Scientist: The target is the tyrosinase C-terminal domain-containing protein from Laccaria. Its sequence is: MNFWDWTARIECEKYELGQSYTVIVFLGEVPEDPMDWLICPQFVGAHHAMVDSGRGPVLEEGFVHLSTAIAERSHLGSLEPKAVEPYLKKNLNWRVQKKDDSAAQLNSLEVCIFATRMIYPPDSHFPVPAEKRRFGSITHGRQGGCRSL
The starting binder, a nanobody, is: QVQLVESGGGLVQAGGSLKVSCAASGRIFRNYQYAWFRQAPGKEREFVSGIIFSVLKIYADSVKGRFTISRDNTKNTVSLQMDSLKPEDTAVYYCAAFRLPIGGGPPEPEGLYWGQGTQVTVSS

Predicted complex (target, then binder):
Amino acid sequence: MNFWDWTARIECEKYELGQSYTVIVFLGEVPEDPMDWLICPQFVGAHHAMVDSGRGPVLEEGFVHLSTAIAERSHLGSLEPKAVEPYLKKNLNWRVQKKDDSAAQLNSLEVCIFATRMIYPPDSHFPVPAEKRRFGSITHGRQGGCRSL
Amino acid sequence: QVQLVESGGGLVQAGGSLKVSCAASGRIFRNYQYAWFRQAPGKEREFVSGIIFSVLKIYADSVKGRFTISRDNTKNTVSLQMDSLKPEDTAVYYCAAFRLPIGGGPPEPEGLYWGQGTQVTVSS
């Protein structure tokens, strides 16, 4: 028995905006008004970047879990890559929100999708990870998407 | 924290049916998974069934087709309907709640909770 566990990895240059910000992940159409982003039904999760007075090139990294939202909302019946990849290509969206709740753009942003195949081996009480795959094509070519296939 | 209480165990004849339930109290997060385990005398605890990511149902081969896991989010309960019971199903049945780390990995120890168990006895 196995299942796939899906995650968005968020990477950017920490200090690009010069202030704290939030990268918000959605499934489906994103509301036009940023004030709705954290409370809309399309909301999946967010990464909050705490930015101090530091400087220099520093990688900011965050993760947003996708599997439960996909399982509940997609009507796919499975979390297998061949079913989930087209669903995410169509429905996955993200935005950047500043402290004042306004929209921003991070030129350094990369949202890249990963999934881990989880297995229940016969002699195990809990699922264990087997393989982890990067799905660069899901976001490749979009602003803020994965730059590598 | 999460507190788990099992109920519904008892004595049943082979071929019969029984439903065990697990009531969860405390703060429940969407990222918690639920499973049933069982332990027969002199044996190691073994996986029976799980409900993952709210809706994905997983069964051990030995119970597949006979047992059905379900979750009621309104009542915060997870249930295991056990049909076509056999004497080898005799065990203490434990409910567990666990958290999987984001990005994949084994269950986090600090996010693992167990109930006290409920006895199921299947007579021939």
Nobody has measured binding here; both the structures and the effects we discuss are computed by a structure prediction model.

Scientist: Numbering each chain sequentially, the first mutant is S54R + V55G + F98I. In the binder's CDR2, Ser54 hydrogen-bonds to the target's Glu72 and Val55 rests against its Ala71. In CDR3, Phe98 lies against the target's Phe126 and Pro127. Is this mutant expected to keep, gain or lose binding?

Colleague: It is likely to lose binding, by a large predicted margin, so the starting binder remains the working design. The model does not settle on a placement for the mutant, so there are no new contacts to read. One possible reason is that V55G and F98I both trim nonpolar bulk, but the three mutations can't be separated.

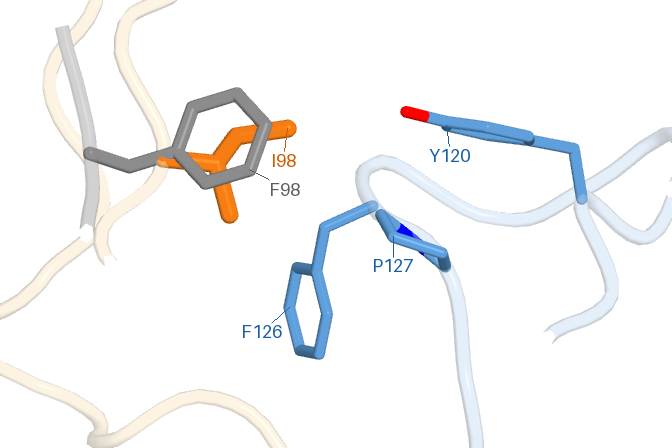
Close-up of F98I, with the old side chain in gray, the new one in orange and the target's Tyr120, Phe126 and Pro127 in blue. Here and below, any dashes link polar atoms that lie close in one sampled model; some don't hold up in repeat predictions, and the text doesn't count them.

Scientist: Next is I52V + F98I + E108V. Ile52, in CDR2, touches the target's Phe3. Phe98 has the Phe126 and Pro127 contacts already mentioned, and Glu108, in CDR3, has no steady contact. Does this reduce how well the binder holds onto the target?

Colleague: Yes, the predicted hold is much reduced, and the working design is unchanged. Val52 still meets the target's Phe3, and Val108 finds nothing steady. Ile98 touches Tyr120 and Pro127 but no longer Phe126. Elsewhere, the binder's Ile102 loses the target's His65, and its Trp114 loses Phe126. Isoleucine has no aromatic ring to set against Phe126, which may be part of the problem.

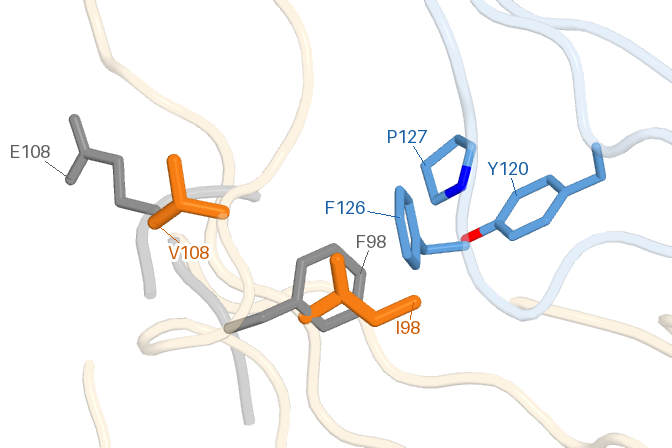
Close-up of F98I + E108V, with the target's Tyr120, Phe126 and Pro127.

Scientist: Then I52T + Y59F + G103S. Ile52 touches the target's Phe3, and Tyr59, also in CDR2, only grazes Met1. Gly103, in CDR3, makes backbone hydrogen bonds to the target's Thr7 and Thr116. Would this help or hurt the interaction?

Colleague: Hurt, and badly, according to the prediction; we stay with the same working design. The modelled mutant has no reliable placement, so the fate of those hydrogen bonds is unknown. Serine does add a side chain where glycine has none, and that may not be tolerated at 103. I52T could equally be to blame.

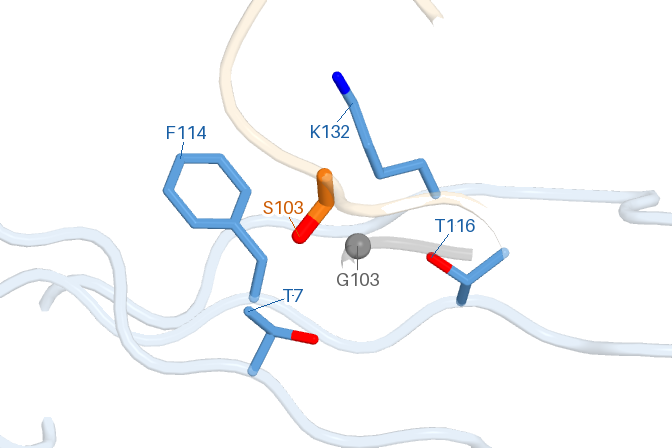
Close-up of G103S, with the target's Thr7, Phe114, Thr116 and Lys132.

Scientist: What about S54D + L56Y + F98L? Ser54 hydrogen-bonds to the target's Glu72, Leu56 in CDR2 touches Leu79, and Phe98 sits against Phe126 and Pro127. Does the mutant retain, exceed or fall short of the working design's binding?

Colleague: It is predicted to fall far short of it, so nothing is carried forward. Tyr56 reaches the target's Ala71 as well as Leu79, and Leu98 keeps both of the old contacts at its position. Asp54, however, puts a negative charge close to the target's negatively charged Glu72, and that repulsion is a plausible cause. The binder's Ile58 also loses Phe3, and Trp114 loses Phe126.

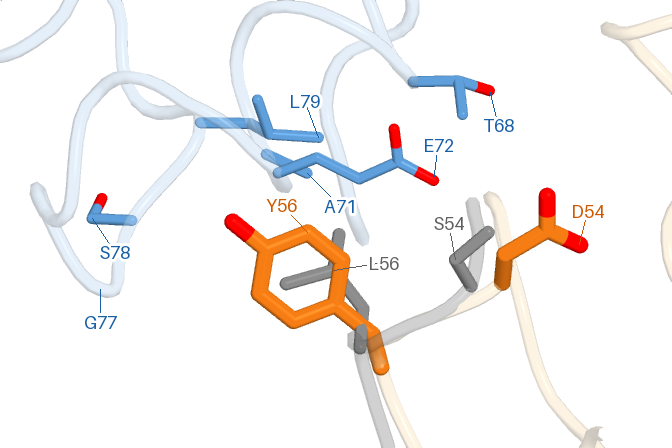
Close-up of L56Y + S54D, with the target's Thr68, Ala71, Glu72, Gly77, Ser78 and Leu79.

Scientist: Now S54A + F98L + G103A. That touches the Ser54 hydrogen bond to the target's Glu72, the Phe98 contacts with Phe126 and Pro127, and the Gly103 backbone hydrogen bonds to Thr7 and Thr116. What is the expected change in affinity?

Colleague: A large decrease is expected, and the working design stands. Ala54 has no steady contact, and Leu98 keeps only the target's Pro127. Ala103 touches Asp5 and holds its backbone hydrogen bond to Thr7, but not the one to Thr116. Trp114 again loses Phe126. Alanine has no polar group to offer Glu72, which may contribute, though the three changes came together.

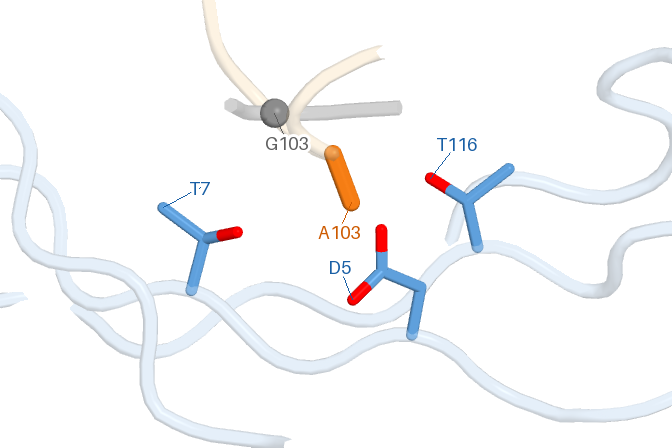
Close-up of G103A, with the target's Asp5, Thr7 and Thr116.

Scientist: Consider F53N + I58F + I102H. Phe53, in CDR2, touches the target's Phe3, Asp5, His65, Ser67, Thr68 and Leu79. Ile58, also in CDR2, touches Met1, Phe3 and Tyr120, and Ile102, in CDR3, touches Phe63 and His65. Is binding expected to be kept, gained or lost?

Colleague: Lost, most likely. The predicted drop is clear, though not among the largest, and the mutant is set aside. Asn53 gains a hydrogen bond to the target's Thr68 and still touches Ser67, Thr68 and Leu79, but it gives up Phe3, Asp5 and His65. That fits asparagine being smaller and lacking a ring. Phe58 keeps all three of its neighbors, while His102 keeps only Phe63. The binder's Ile52 gains Tyr120 and its Asn73 gains a hydrogen bond to Glu72, but Pro106 loses Pro129.

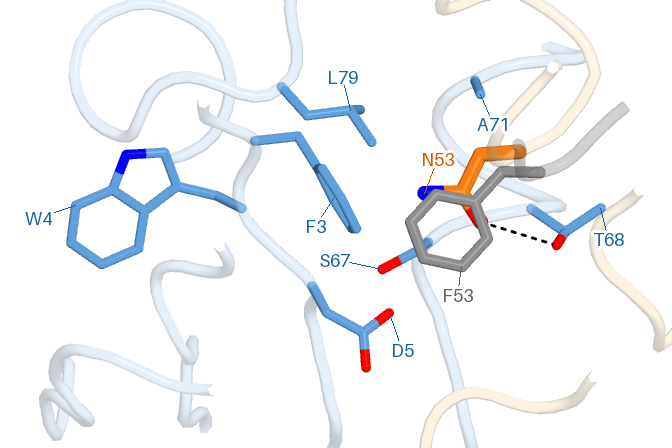
Close-up of F53N, with the target's Phe3, Trp4, Asp5, Ser67, Thr68, Ala71 and Leu79.

Scientist: The next mutant is S54P + I58N + L100F. Ser54 bonds to the target's Glu72, Ile58 touches Met1, Phe3 and Tyr120, and Leu100 in CDR3 touches Phe3. Does this weaken the hold on the target?

Colleague: Yes, severely, by the model's estimate, and the working design does not change. No dependable placement emerges for the mutant. I58N puts a polar side chain where a nonpolar one met Met1, Phe3 and Tyr120, a likely but unproven contributor.

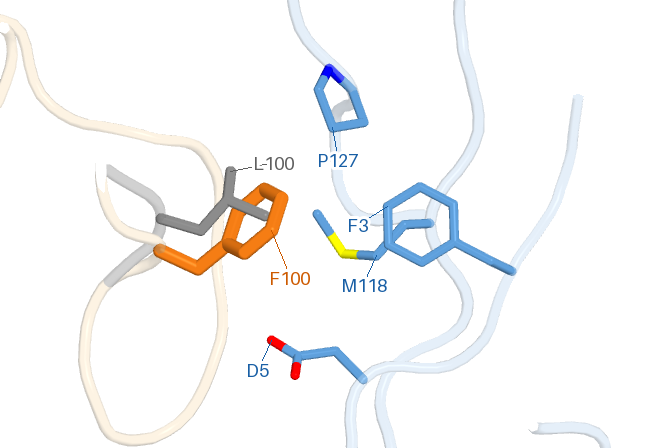
Close-up of L100F, with the target's Phe3, Asp5, Met118 and Pro127.

Scientist: Here is a single mutation, F53L. Phe53 has that broad set of target contacts: Phe3, Asp5, His65, Ser67, Thr68 and Leu79. Would leucine help or hurt?

Colleague: Hurt, with a large predicted loss, so Phe53 stays. Because nothing else changed, the loss belongs to this mutation. The model gives no trustworthy placement, so the contacts can't show how it happens. Leucine is nonpolar too, but it is smaller and has no aromatic ring, which suggests that greasiness alone is not enough here.

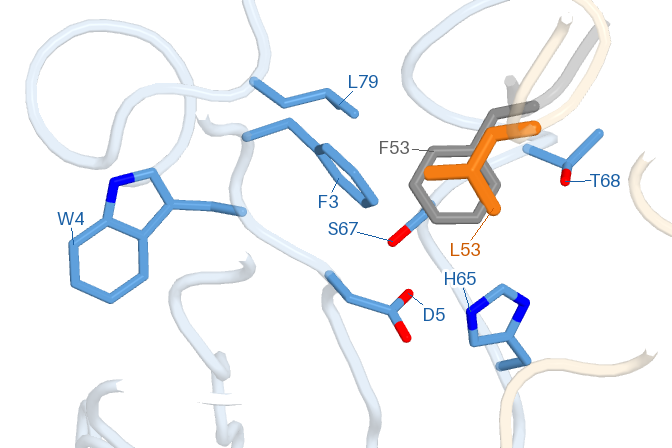
Close-up of F53L, with the target's Phe3, Trp4, Asp5, His65, Ser67, Thr68 and Leu79.

Scientist: Take R30L + Y59Q + L100I. Arg30, in CDR1, forms a salt bridge with the target's Glu72, Tyr59 grazes Met1, and Leu100 touches Phe3. Does this mutant match, beat or fall short of the working design?

Colleague: It is predicted to fall clearly short, and it is not carried forward. Leu30 has no steady contact, Gln59 still only grazes Met1, and Ile100 still touches Phe3. The binder's Phe37 gains Tyr120, while Phe98 and Trp114 both lose Phe126. Uncharged leucine cannot pair with Glu72, so the missing salt bridge is a reasonable suspect.

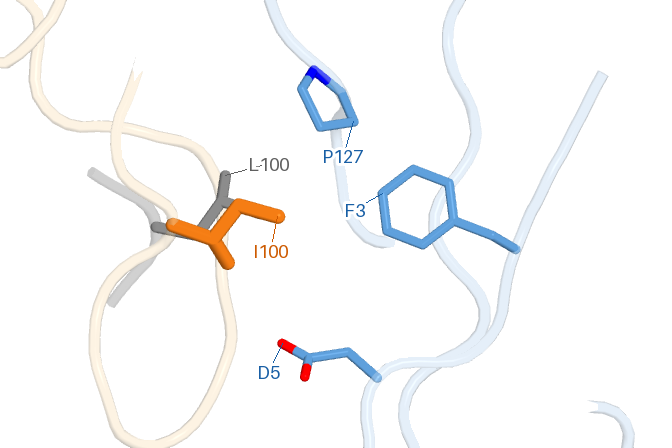
Close-up of L100I, with the target's Phe3, Asp5 and Pro127.

Scientist: And I52V + F53R + S54R? Ile52 touches the target's Phe3, Phe53 has its six neighbors, and Ser54 bonds to Glu72. What affinity change is expected?

Colleague: A large decrease is predicted, leaving the working design as it was. The mutant has no settled placement. F53R replaces an aromatic side chain with a charged one beside nonpolar residues such as Phe3 and Leu79, which probably costs something, but the trio can't be untangled.

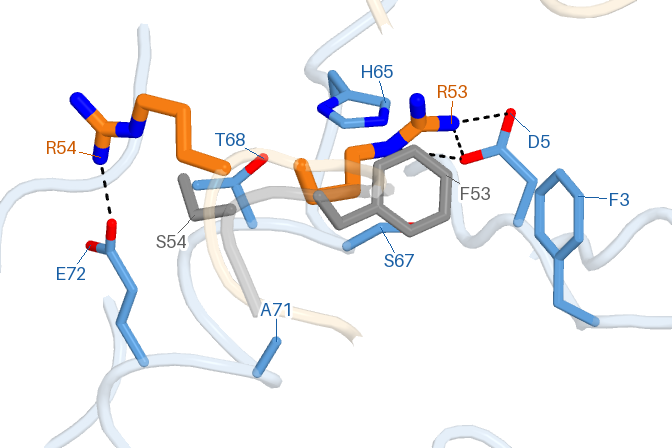
Close-up of F53R + S54R, with the target's Phe3, Asp5, His65, Ser67, Thr68, Ala71 and Glu72.

Scientist: Now three CDR3 mutations, F98I + G103L + P106D. Phe98 touches the target's Phe126 and Pro127, Gly103 makes its backbone hydrogen bonds to Thr7 and Thr116, and Pro106 sits against Pro129. Is binding likely to be kept, gained or lost?

Colleague: Lost, and heavily, in the prediction; the working design is retained. Again there is no placement firm enough to interpret. Leucine is far bulkier than glycine, so crowding at 103 is one possibility among the three.

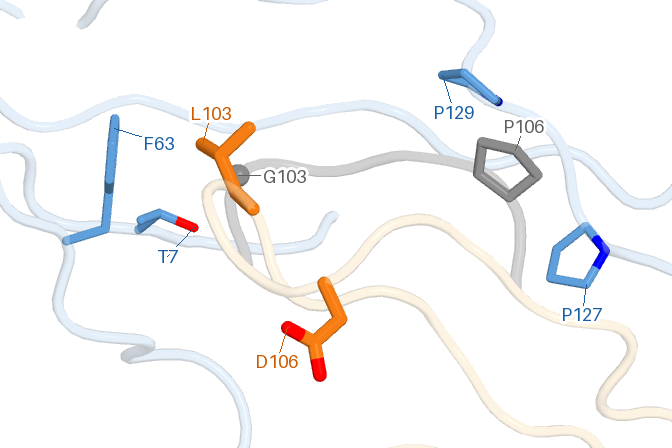
Close-up of G103L + P106D, with the target's Thr7, Phe63, Pro127 and Pro129.

Scientist: Then L56D + F98H + G103H. Leu56 touches the target's Leu79, Phe98 touches Phe126 and Pro127, and Gly103 has the same two backbone hydrogen bonds. Does the hold suffer?

Colleague: Yes, the modelled hold is greatly reduced, and the mutant is dropped. Its placement is unresolved too. L56D sets a charged side chain where a nonpolar one met Leu79, a poor match on general grounds, though the other two mutations may matter as much.

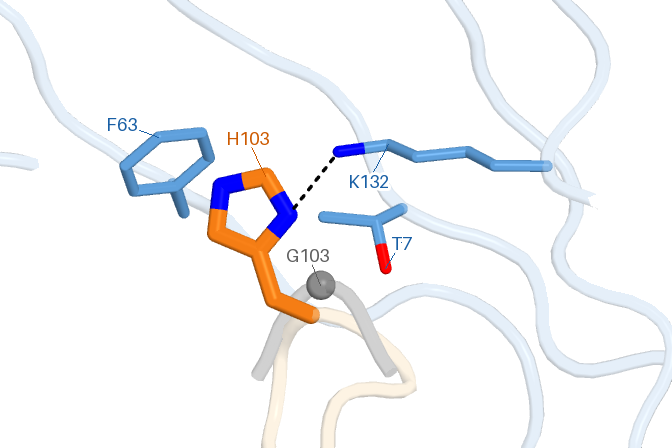
Close-up of G103H, with the target's Thr7, Phe63 and Lys132.

Scientist: Another single mutation, I58L. Ile58 touches the target's Met1, Phe3 and Tyr120. Would leucine help or hurt?

Colleague: Help, plainly, according to the prediction, and I58L becomes the working design. The contacts don't explain it: Leu58 keeps Phe3 but loses steady contact with Met1 and Tyr120. What can be said is that the position stays nonpolar.

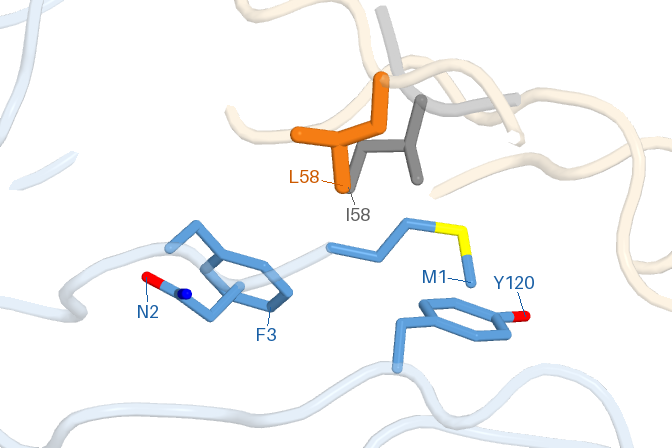
Close-up of I58L, with the target's Met1, Asn2, Phe3 and Tyr120.

Scientist: On that design, consider S54R + P109V + L112R. Ser54 bonds to the target's Glu72, Pro109 in CDR3 has no steady contact, and Leu112, also in CDR3, touches Phe126. Does the mutant retain, exceed or fall short of the working design's binding?

Colleague: It is predicted to exceed it by a clear margin, so all three mutations are carried forward. Arg54 forms a salt bridge with the target's Glu72 and touches Thr68, as its opposite charge would favor. Val109 now meets Phe126 and Pro127, and Arg112 still touches Phe126. Pro107 trades Pro127 for Thr116, Met118 and Pro129, while Ile102 loses Phe63 and a backbone hydrogen bond to Thr7. The gain can't be assigned to any one mutation.

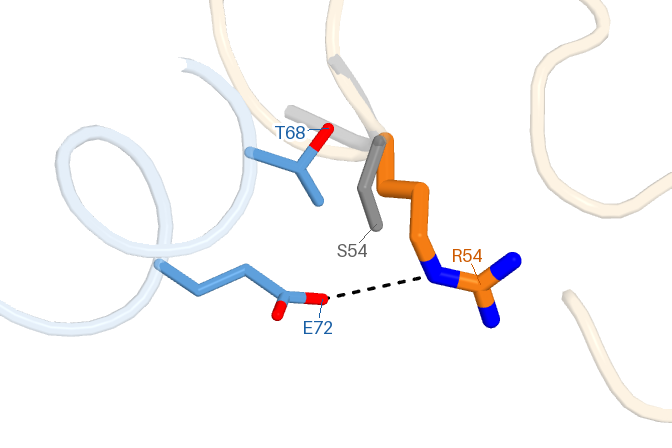
Close-up of S54R, with the target's Thr68 and Glu72.

Scientist: Next, Y34F + P101G + P106F. Tyr34 is in CDR1 and the two prolines are in CDR3. In the current working design, none of them has a steady target contact. What affinity change is expected?

Colleague: None to speak of is predicted, so the working design stays put. Phe106 does reach the target's Pro129 and Lys132, while Phe34 and Gly101 touch nothing steadily. Arg54 adds contact with Glu72, and Ile102 gains Thr7 and Phe63, but Pro107 loses Pro129. The contacts don't show why these gains bring no overall benefit.

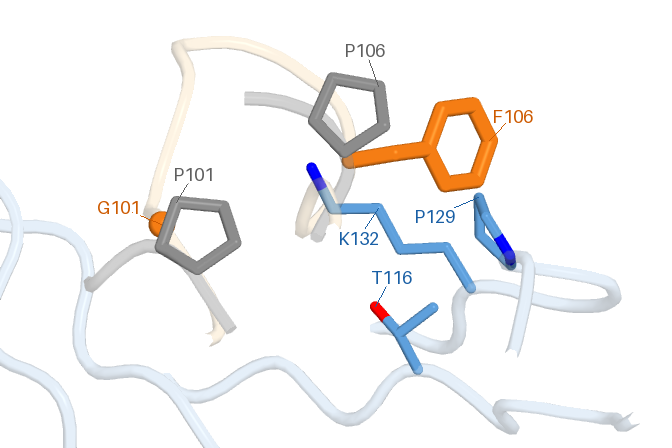
Close-up of P106F + P101G, with the target's Thr116, Pro129 and Lys132.

Scientist: Now I52V + R54H + L56Y, all in CDR2. Ile52 touches the target's Phe3, Arg54 has its salt bridge with Glu72 and a contact with Thr68, and Leu56 touches Ser78 and Leu79. Is binding expected to be kept, gained or lost?

Colleague: A clear gain is likely, and this mutant becomes the working design. Val52 keeps Phe3. His54 hydrogen-bonds to Glu72 and still touches Thr68. Tyr56 keeps Ser78 and Leu79 and adds Phe3, where its larger aromatic side chain may help. Ile102 regains its backbone hydrogen bond to Thr7 and touches Phe63 and Val64. On the other side, Ala96 loses Phe126, and Pro107 loses Thr116 and Met118. Credit belongs to the set.

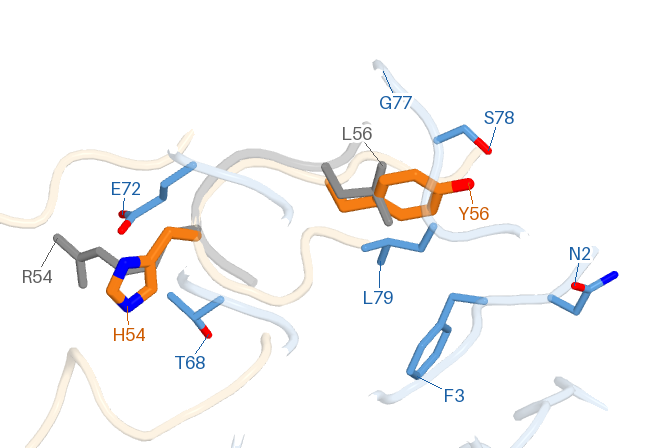
Close-up of L56Y + R54H, with the target's Asn2, Phe3, Thr68, Glu72, Gly77, Ser78 and Leu79.

Scientist: And Y56W by itself? Tyr56 touches the target's Phe3, Ser78 and Leu79. Does tryptophan loosen the hold?

Colleague: No, the predicted hold is about the same, so Tyr56 stays in the working design. Trp56 keeps Ser78 and Leu79 and swaps Phe3 for Gly77. Both side chains are large and aromatic, which may be why they perform alike.

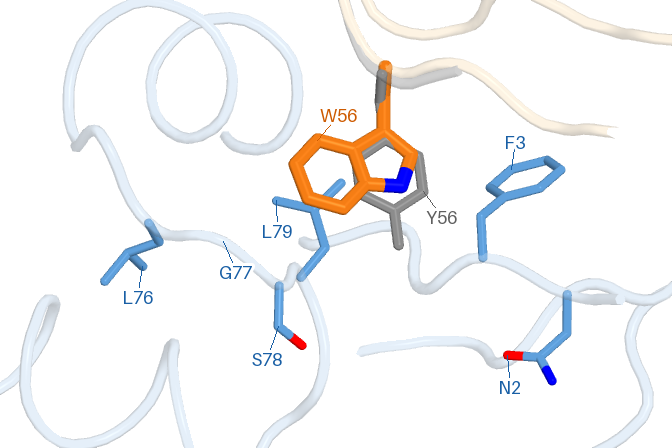
Close-up of Y56W, with the target's Asn2, Phe3, Leu76, Gly77, Ser78 and Leu79.

Scientist: Which design comes out best overall?

Colleague: The I52V + R54H + L56Y mutant, predicted to be far better than the starting binder. Relative to that start it carries I52V, S54H, L56Y, I58L, P109V and L112R. Its sequence is: QVQLVESGGGLVQAGGSLKVSCAASGRIFRNYQYAWFRQAPGKEREFVSGIVFHVYKLYADSVKGRFTISRDNTKNTVSLQMDSLKPEDTAVYYCAAFRLPIGGGPPEVEGRYWGQGTQVTVSS

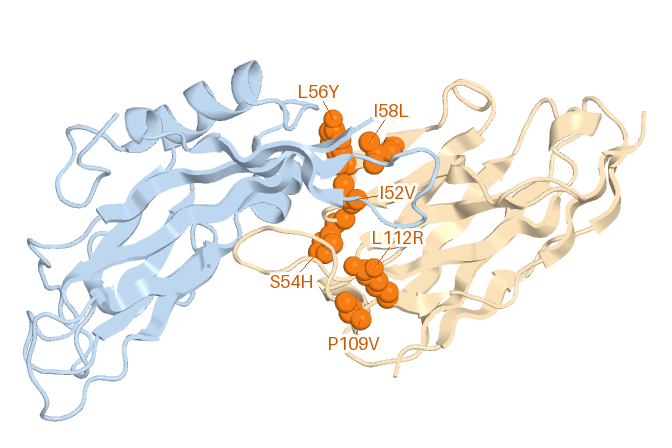
The whole final complex, with the target in pale blue, the binder in pale orange and the side chains that differ from the start as orange spheres.

Scientist: So what does this target want from a binder?

Colleague: The predictions favor a CDR2 built around Phe53, which sits among the target's Phe3, Asp5, His65, Ser67, Thr68 and Leu79. Leucine alone costs a great deal there, and mutants with asparagine or arginine also lose. Beside it, position 54 should offer Glu72 a hydrogen bond or a positive charge. Histidine and arginine both appear in improved designs, though arginine also appears in failed ones; aspartate, alanine and proline appear only in losing sets. Arg30 may help through its own salt bridge with Glu72.

Position 56 suits a large aromatic side chain near Ser78 and Leu79, with tyrosine and tryptophan about equal, although tyrosine also sat in one losing set. Position 58 favors leucine, the clearest single gain. Position 52 accepts valine in the best design, so a modest nonpolar side chain facing Phe3 seems sufficient.

In CDR3, the safer course is to keep Phe98 against Phe126 and Pro127, and Gly103 with its backbone hydrogen bonds. Every mutant that changed either one lost heavily, but always alongside other mutations, so that advice is cautious. Leu100 also looks worth keeping, on similarly shared evidence. P109V and L112R came with a gain, but neither was tested alone.

What to avoid, then, is negative charge near Glu72, polar or charged replacements in the nonpolar patch around Phe3 and Leu79, and the assumption that more contacts mean tighter binding. I58L lost contacts and was predicted to improve, while P106F gained some and changed nothing overall.